Side-chain recognition between a nanobody and a bacterial RidA family protein

The target was a bacterial RidA family protein: MEITSIDPQGRSYAQGALLTGATRLLYISGQVPETPDGAVPGDFEAQCRLAWDNVLGVLARAGLSKEHLVKVTVFLSDRRHREANSRIRHEVLGGHSPALTVVITGIYDEAWLLEIEAVAAA

The starting nanobody, numbered sequentially along its chain: QVQLVESGGGSVQAGGSLRLSCAASGVTSDIYYMGWFRQAPGKQREFVAAIMILTGSTYYADSVKGRFTITRDNAKNTMYLQMDSLKPEDTAVYYCNAVASTPGGQLQKYWGQGTQVTVSS

The predicted pose of the binder on its target:
């Protein structure tokens, strides 16, 4: 299996991700900034890291890691979170460059400042 | 099965410090999350602090942020809660919990029996 990054942009995303020879697909439901017991941090950076921790947790339970991510979609509650979102994603992905969409939108619960869904492959 | 044992509770005066410990035993390799909750008399159990095992990320309730610090010693499978600048409103039974994956892929929550913290004026 191979993931080819098309035009990687240097902040851990690419214009496309071409998947070749995968035999397994993992669809990751939107991960919200909650601990397993429902706690939600007050600030965006803590929420963003927690939502990513939850994405990484789903990957790990499927025997995968961040390098298997093909597509990431981030829903942000407010434009003011754009810089922190980009910075934290880069810290988490470390140079891995999946295809990425980020949109500003209402989130299902008013306390959630972001939600992250993803697709992974192996 | 995961088993959790809290220790380190006691009585202190306001402004004092305590360190709680939570030792995990049994099948601990599948633990993804460890945390502390507390329950004061007549109140609902509330979140205090948590650590995500995969990343080491820590999270705190607003009421304790800046005063409490959660850490974990991976070699000993022990989680700690350092509680500084304690206030009478921190008086509660403190419970540790953990979330682990079972062999069938389901998540299981485990709770300790609790340890009493009393902060006097």
């Amino acid at each position: 299996m191979e993931i080819t990054s098309i035009d990687p942009q240097g902040r851990s995303y690419a214009q496309g991700a071409l998947l070749t020879g995968a035999t397994r697909l993992l669809y990751i439901s939107g991960q919200v900034p909650e601990t397993p017991d429902g706690a939600v941090p007050g600030d965006f950076e803590a929420q963003c890291r927690l939502a990513w921790d939850n994405v990484l947790g789903v990957l790990a339970r499927a025997g995968l890691s961040k390098e298997h991510l093909v597509k990431v979609t981030v829903f942000l509650s407010d434009r003011r979170h754009r810089e922190a979102n980009s910075r934290i994603r880069h810290e988490v992905l470390g140079g891995h460059s999946p295809a990425l969409t980020v949109v500003i939108t209402g989130i299902y619960d008013e306390a959630w400042l972001l939600e992250i869904e993803a697709v992974a492959a192996a | 099965q995961v088993q959790l044992v809290e220790s380190g509770g006691g009585s202190v005066q306001a402004g004092g410090s305590l360190r709680l410990s939570c030792a995990a035993s049994g099948v601990t390799s599948d633990i993804y999350y460890m945390g502390w909750f507390r329950q004061a008399p007549g109140k609902q159990r509330e979140f205090v602090a948590a650590i995500m095992i995969l990343t080491g990320s820590t999270y705190y309730a607003d009421s304790v942020k800046g005063r409490f610090t959660i850490t974990r010693d991976n070699a000993k499978n022990t989680m700690y809660l350092q509680m500084d600048s304690l206030k009478p409103e921190d008086t509660a039974v403190y419970y540790c919990n953990a979330v682990a994956s079972t062999p069938g892929g389901q998540l299981q929550k485990y709770w300790g029996q609790g340890t009493q913290v009393t902060v006097s004026s």

All structures and binding outcomes described here came from computed models of the interface, not from measurement.

In the first trial, the binder with glutamate in place of Tyr32, in CDR1, was predicted to outbind the starting design. The tyrosine had rested against Arg61 on a target helix. Glutamate kept that contact and added a salt bridge, a natural pairing for a positively charged arginine. The binder's Lys109 also gained a hydrogen bond to the backbone of target Pro36. This variant became the working design.

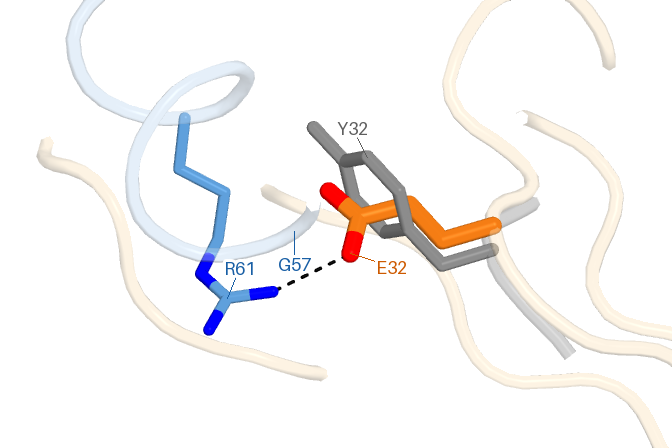
Glutamate in place of Tyr32 near target Gly57 and Arg61, with the old side chain gray, the new one orange and target residues blue. The close-ups each come from a single predicted structure, whose polar contacts are dashed; the description keeps to bonds found in a majority of the models.

The variant with phenylalanine in place of Met52, in CDR2, showed improved predicted binding. Methionine had touched only Asp53 of the target, whereas the ring also reached Pro36 in a loop and Leu50 in a helix. A broad, rigid side chain probably covered these nonpolar surfaces more fully. The mutation was carried forward.

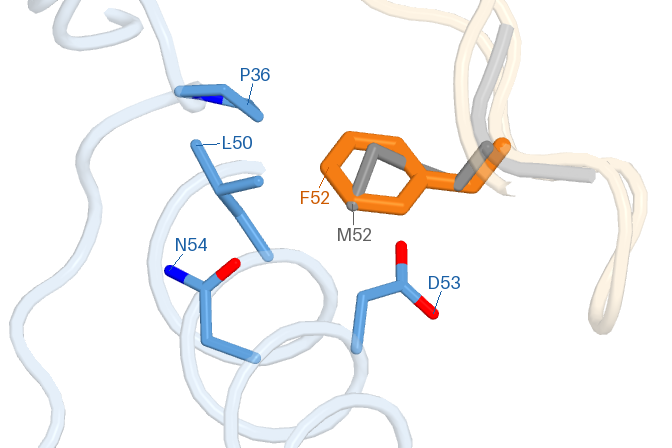
Phenylalanine in place of Met52, with target Pro36, Leu50, Asp53 and Asn54.

Glutamate in place of Leu107, in CDR3, strongly disfavored binding in the model. Leucine had lain against target Arg61, and with glutamate no reliable arrangement of the complex emerged. An acid near this arginine was therefore not helpful everywhere, perhaps because this position needed a nonpolar surface. Leucine was retained.

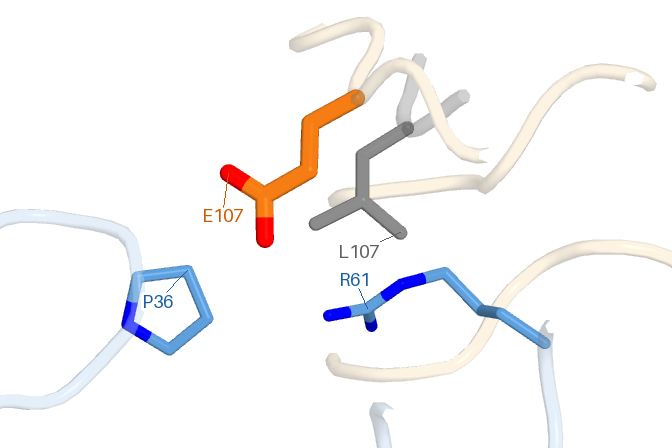
Glutamate in place of Leu107, with target Pro36 and Arg61.

With asparagine in place of Ser57, in CDR2, predicted binding was better. Serine had formed a hydrogen bond to target Asp53. Asparagine preserved the bond and also fitted against that residue, while the binder's Tyr59 gained contact with target Arg49. The somewhat larger amide seemed to give a closer fit without sacrificing the polar interaction, and it joined the working design.

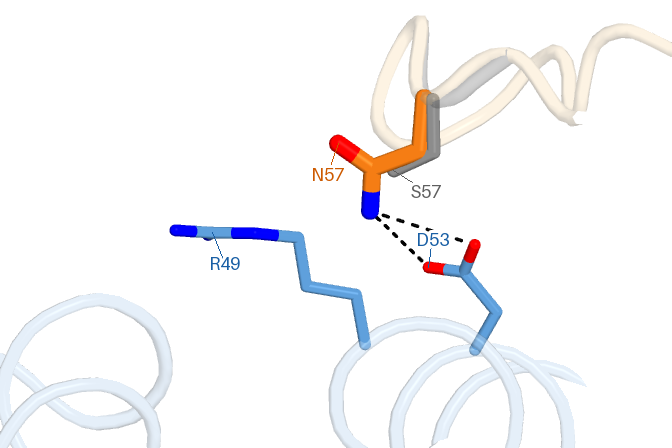
Asparagine in place of Ser57, with target Arg49 and Asp53.

In models of the complex, the variant with serine in place of Gly104, in CDR3, bound about as favorably as the working design. Neither residue made lasting contact with the target, so the added hydroxyl apparently had nothing to engage. The mutation was not kept.

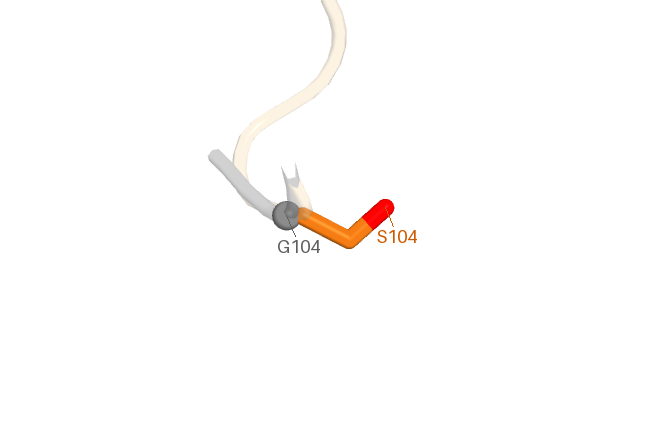
Serine in place of Gly104, with no target residue close enough to be drawn.

The binder with arginine in place of Phe52 was predicted to underperform the working design. Arginine touched target Asp53 and hydrogen-bonded to its backbone, but gave up the ring's contacts with Pro36 and Leu50. The binder's Tyr33 traded target Thr35 for Leu50 and a hydrogen bond to Asn54, and its Asn57 reached target Arg49. These gains evidently did not make up for the ring, which stayed.

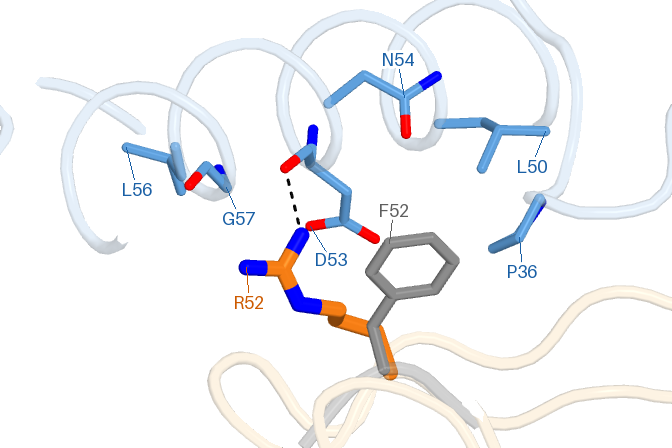
Arginine in place of Phe52, with target residues including Pro36, Leu50, Asp53 and Asn54.

The variant with arginine in place of Tyr59, in CDR2, showed greatly reduced predicted binding. Tyrosine had lain along Ala46, Arg49 and Leu50 of the target helix, hydrogen-bonding to the backbone of Arg49 and Leu50 and to Asp53. The variant could not be placed on the target with confidence. A flexible, charged side chain presumably could not reproduce the combination of flat ring and hydroxyl, and tyrosine was kept.

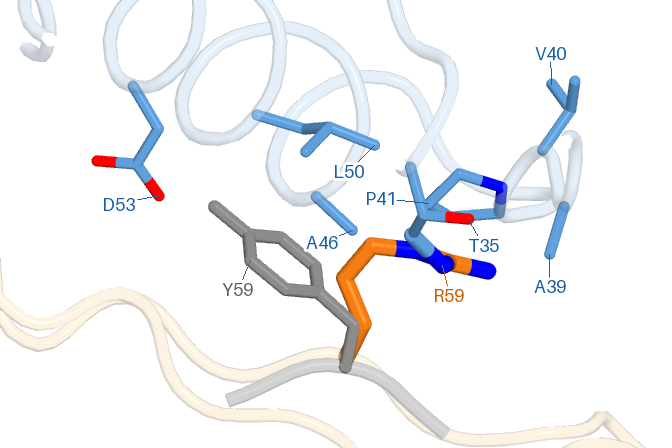
Arginine in place of Tyr59, with target residues including Pro41, Ala46, Leu50 and Asp53.

Glycine in place of Leu107 was predicted to disfavor binding strongly. It removed the side chain that had met target Arg61, and no dependable model of the complex resulted. Together with the glutamate result, this suggested that leucine's nonpolar bulk mattered, whether for touching the arginine or for holding CDR3 in shape. Leucine again remained.

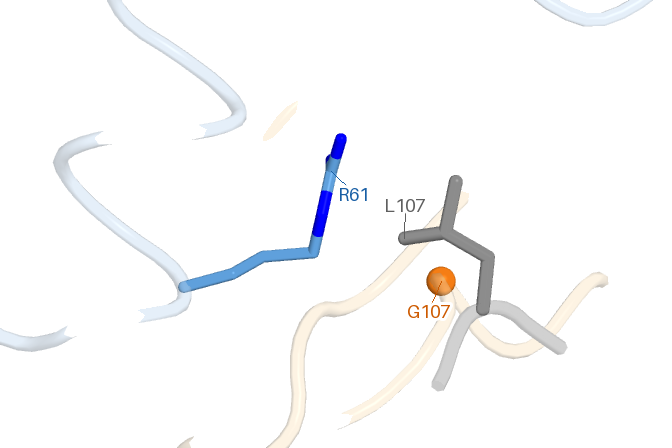
Glycine in place of Leu107, with target Arg61.

With glutamine in place of Glu32, predicted binding was essentially unaffected. The salt bridge to target Arg61 gave way to a hydrogen bond, and the amide also touched target Gly57 and bonded to its backbone. The binder's Tyr59 lost a contact with target Arg49. A neutral hydrogen-bonding group thus appeared able to stand in for the charge, although the working design kept glutamate.

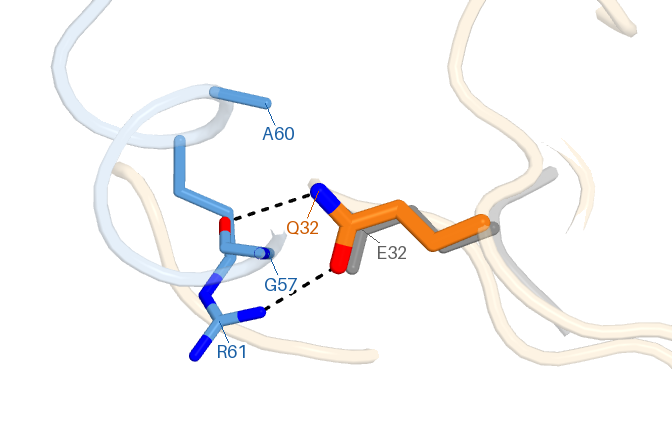
Glutamine in place of Glu32, with target Gly57, Ala60 and Arg61.

In the modelled complex, the variant with serine in place of Thr55, in CDR2, bound less favorably than the working design. Both hydroxyls hydrogen-bonded to target Asp53, but only threonine also fitted snugly against it. The binder's framework residue Phe47 lost touch with target Thr35 as well. Threonine's methyl group probably filled space or helped orient the hydroxyl, and the mutation was set aside.

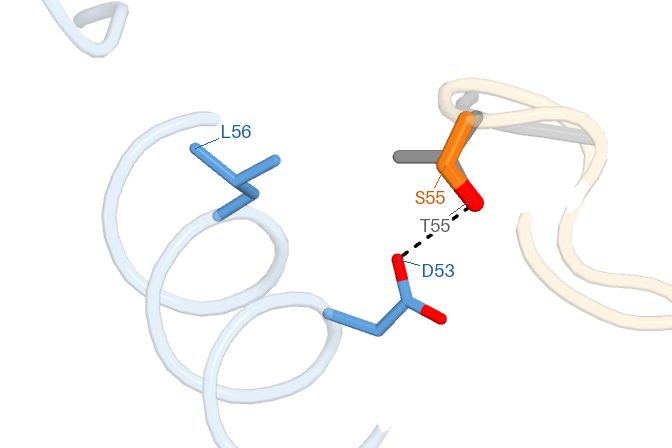
Serine in place of Thr55, with target Asp53 and Leu56.

The binder with leucine in place of Phe52 was predicted to fall far short of the working design. Leucine kept contact with target Asp53 but reached neither Pro36 nor Leu50. The binder also lost the contact between its Phe47 and target Thr35, and the hydrogen bond from its Tyr59 to the backbone of target Arg49. Nonpolar character alone seemed insufficient, so the ring was retained.

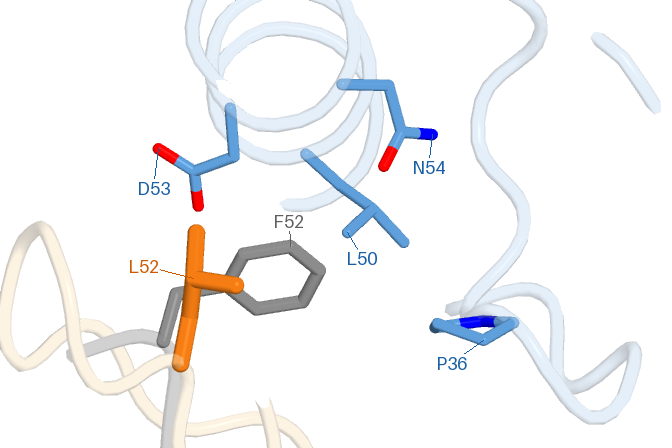
Leucine in place of Phe52, with target Pro36, Leu50, Asp53 and Asn54.

The variant with lysine in place of Asn57 showed sharply reduced predicted binding. Asparagine had nestled against target Asp53 and hydrogen-bonded to it, whereas the lysine variant had no trustworthy placement. Although lysine can pair with aspartate, it may have been too long for a site that accepted serine and asparagine, or repelled by the target's nearby Arg49. Asparagine stayed.

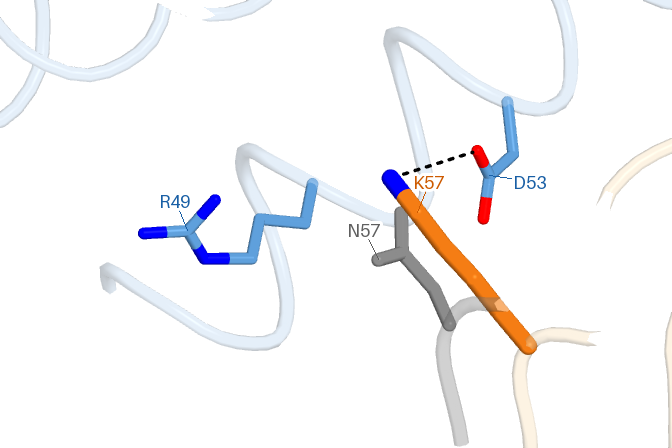
Lysine in place of Asn57, with target Arg49 and Asp53.

Threonine in place of Tyr59 disfavored binding in the model. The shorter residue touched Thr35 and Pro41 in the target loop but lost all of tyrosine's interactions with the helix. The binder's Phe52 also parted from target Leu50, while its Asn57 gained contact with target Arg49. A hydroxyl without the ring's reach was apparently inadequate, and the mutation was dropped.

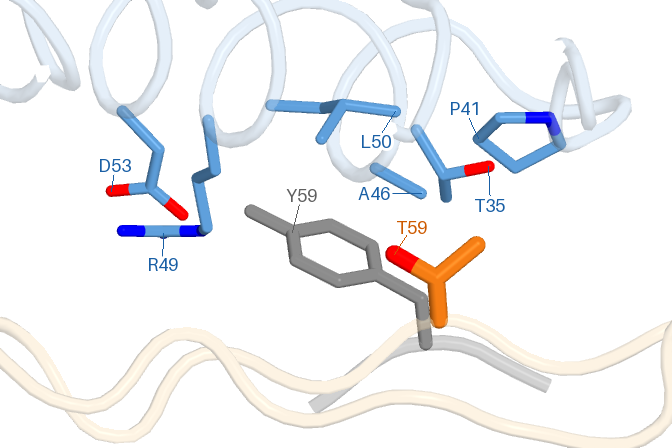
Threonine in place of Tyr59, with target residues including Thr35, Pro41, Leu50 and Asp53.

With glycine in place of Ser101, in CDR3, predicted binding was about the same. Serine had rested against target Arg61, which glycine only grazed, and the binder's Tyr59 lost a contact with target Arg49. Neither contact appeared to contribute much. The working design was unchanged.

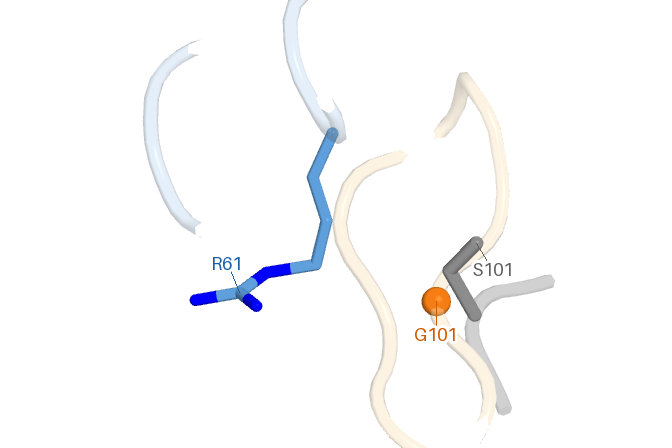
Glycine in place of Ser101, with target Arg61.

In the computed complex, the variant with methionine in place of Phe52 bound less favorably than the working design. This return to the original residue preserved contact with target Pro36 and Asp53 but not with Leu50. The result agreed with the earlier preference for the broader ring, which was kept.

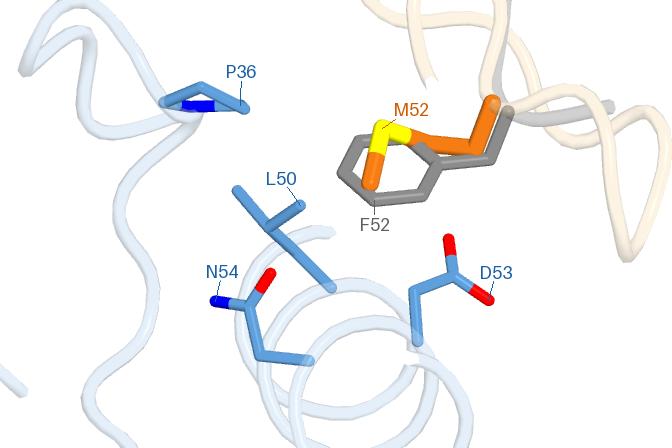
Methionine in place of Phe52, with target Pro36, Leu50, Asp53 and Asn54.

The binder with isoleucine in place of Phe52 was expected to underperform the working design. Like leucine, isoleucine touched only Asp53 on the target, and the same interactions of the binder's Phe47 and Tyr59 disappeared. Both branched side chains seemed too short to span the site, though the contacts did not explain why isoleucine cost less. Phenylalanine remained.

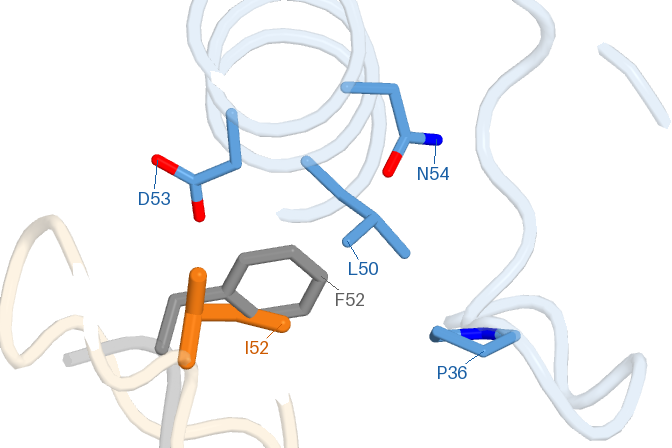
Isoleucine in place of Phe52, with target Pro36, Leu50, Asp53 and Asn54.

The variant with glutamate in place of Phe52 showed much weaker predicted binding, and its position on the target was left uncertain. The mutation removed the ring that had covered target Pro36 and Leu50, and probably brought a repulsive negative charge close to target Asp53. It was not carried forward.

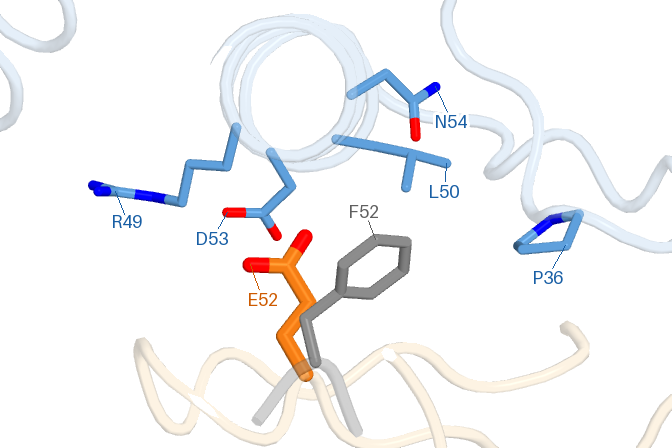
Glutamate in place of Phe52, laid onto the earlier design's pose, with target residues including Pro36, Leu50 and Asp53.

Arginine in place of Gly105, in CDR3, had a roughly neutral influence on predicted binding. Glycine had only brushed target Arg61, and arginine made similarly faint contact with Arg61 and Ala62. The binder's Phe52 lost contact with target Leu50, and its Tyr59 with target Ala46 and Arg49. That these losses cost so little cautioned against attributing any outcome to a single contact. Glycine was kept.

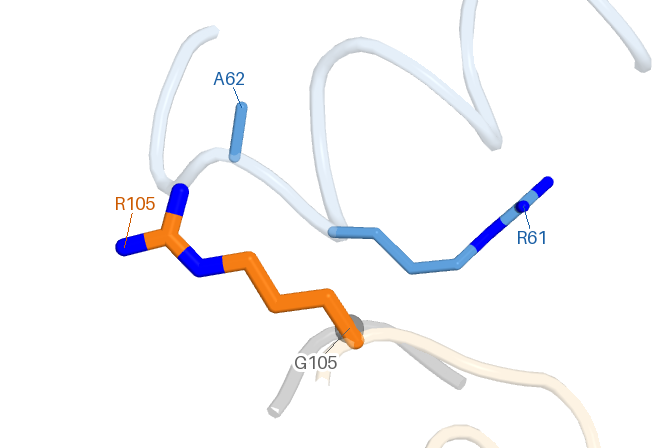
Arginine in place of Gly105, with target Arg61 and Ala62.

The best design overall carried glutamate in place of Tyr32, phenylalanine in place of Met52 and asparagine in place of Ser57. It was predicted to bind far better than the starting nanobody, with a confidently modelled interface.

Its sequence was: QVQLVESGGGSVQAGGSLRLSCAASGVTSDIEYMGWFRQAPGKQREFVAAIFILTGNTYYADSVKGRFTITRDNAKNTMYLQMDSLKPEDTAVYYCNAVASTPGGQLQKYWGQGTQVTVSS

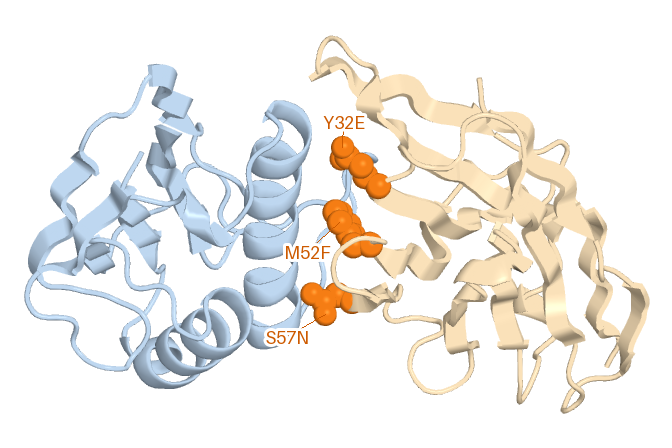
The whole final complex, with the target pale blue, the binder pale orange and the side chains that differ from the start as orange spheres.

Taken together, the predictions favored a CDR2 closely fitted to the target helix around Leu50 and Asp53. Binder position 52 did best with phenylalanine, whose ring also reached target Pro36, and position 59 with tyrosine, which combined a broad surface with hydrogen bonding. Target Asp53 was best met by compact, neutral hydrogen-bond donors, namely threonine at binder position 55 and asparagine at 57. Target Arg61 favored glutamate or glutamine at binder position 32, together with nonpolar leucine at 107.

The modelled interface also included salt bridges from the binder's Lys65 and Lys109 to target Asp43 and Asp37, respectively, and contacts from the binder's Tyr33, Phe37, Phe47, Asn97 and Val99 to the target loop, but none of these positions was varied. Binder positions 101, 104 and 105 tolerated the mutations tried without gain. The predictions argued against the charged residues tried at binder positions 52, 57, 59 and 107, against aliphatic substitutes for the ring at 52, and against trimming the side chains at 55, 59 and 107.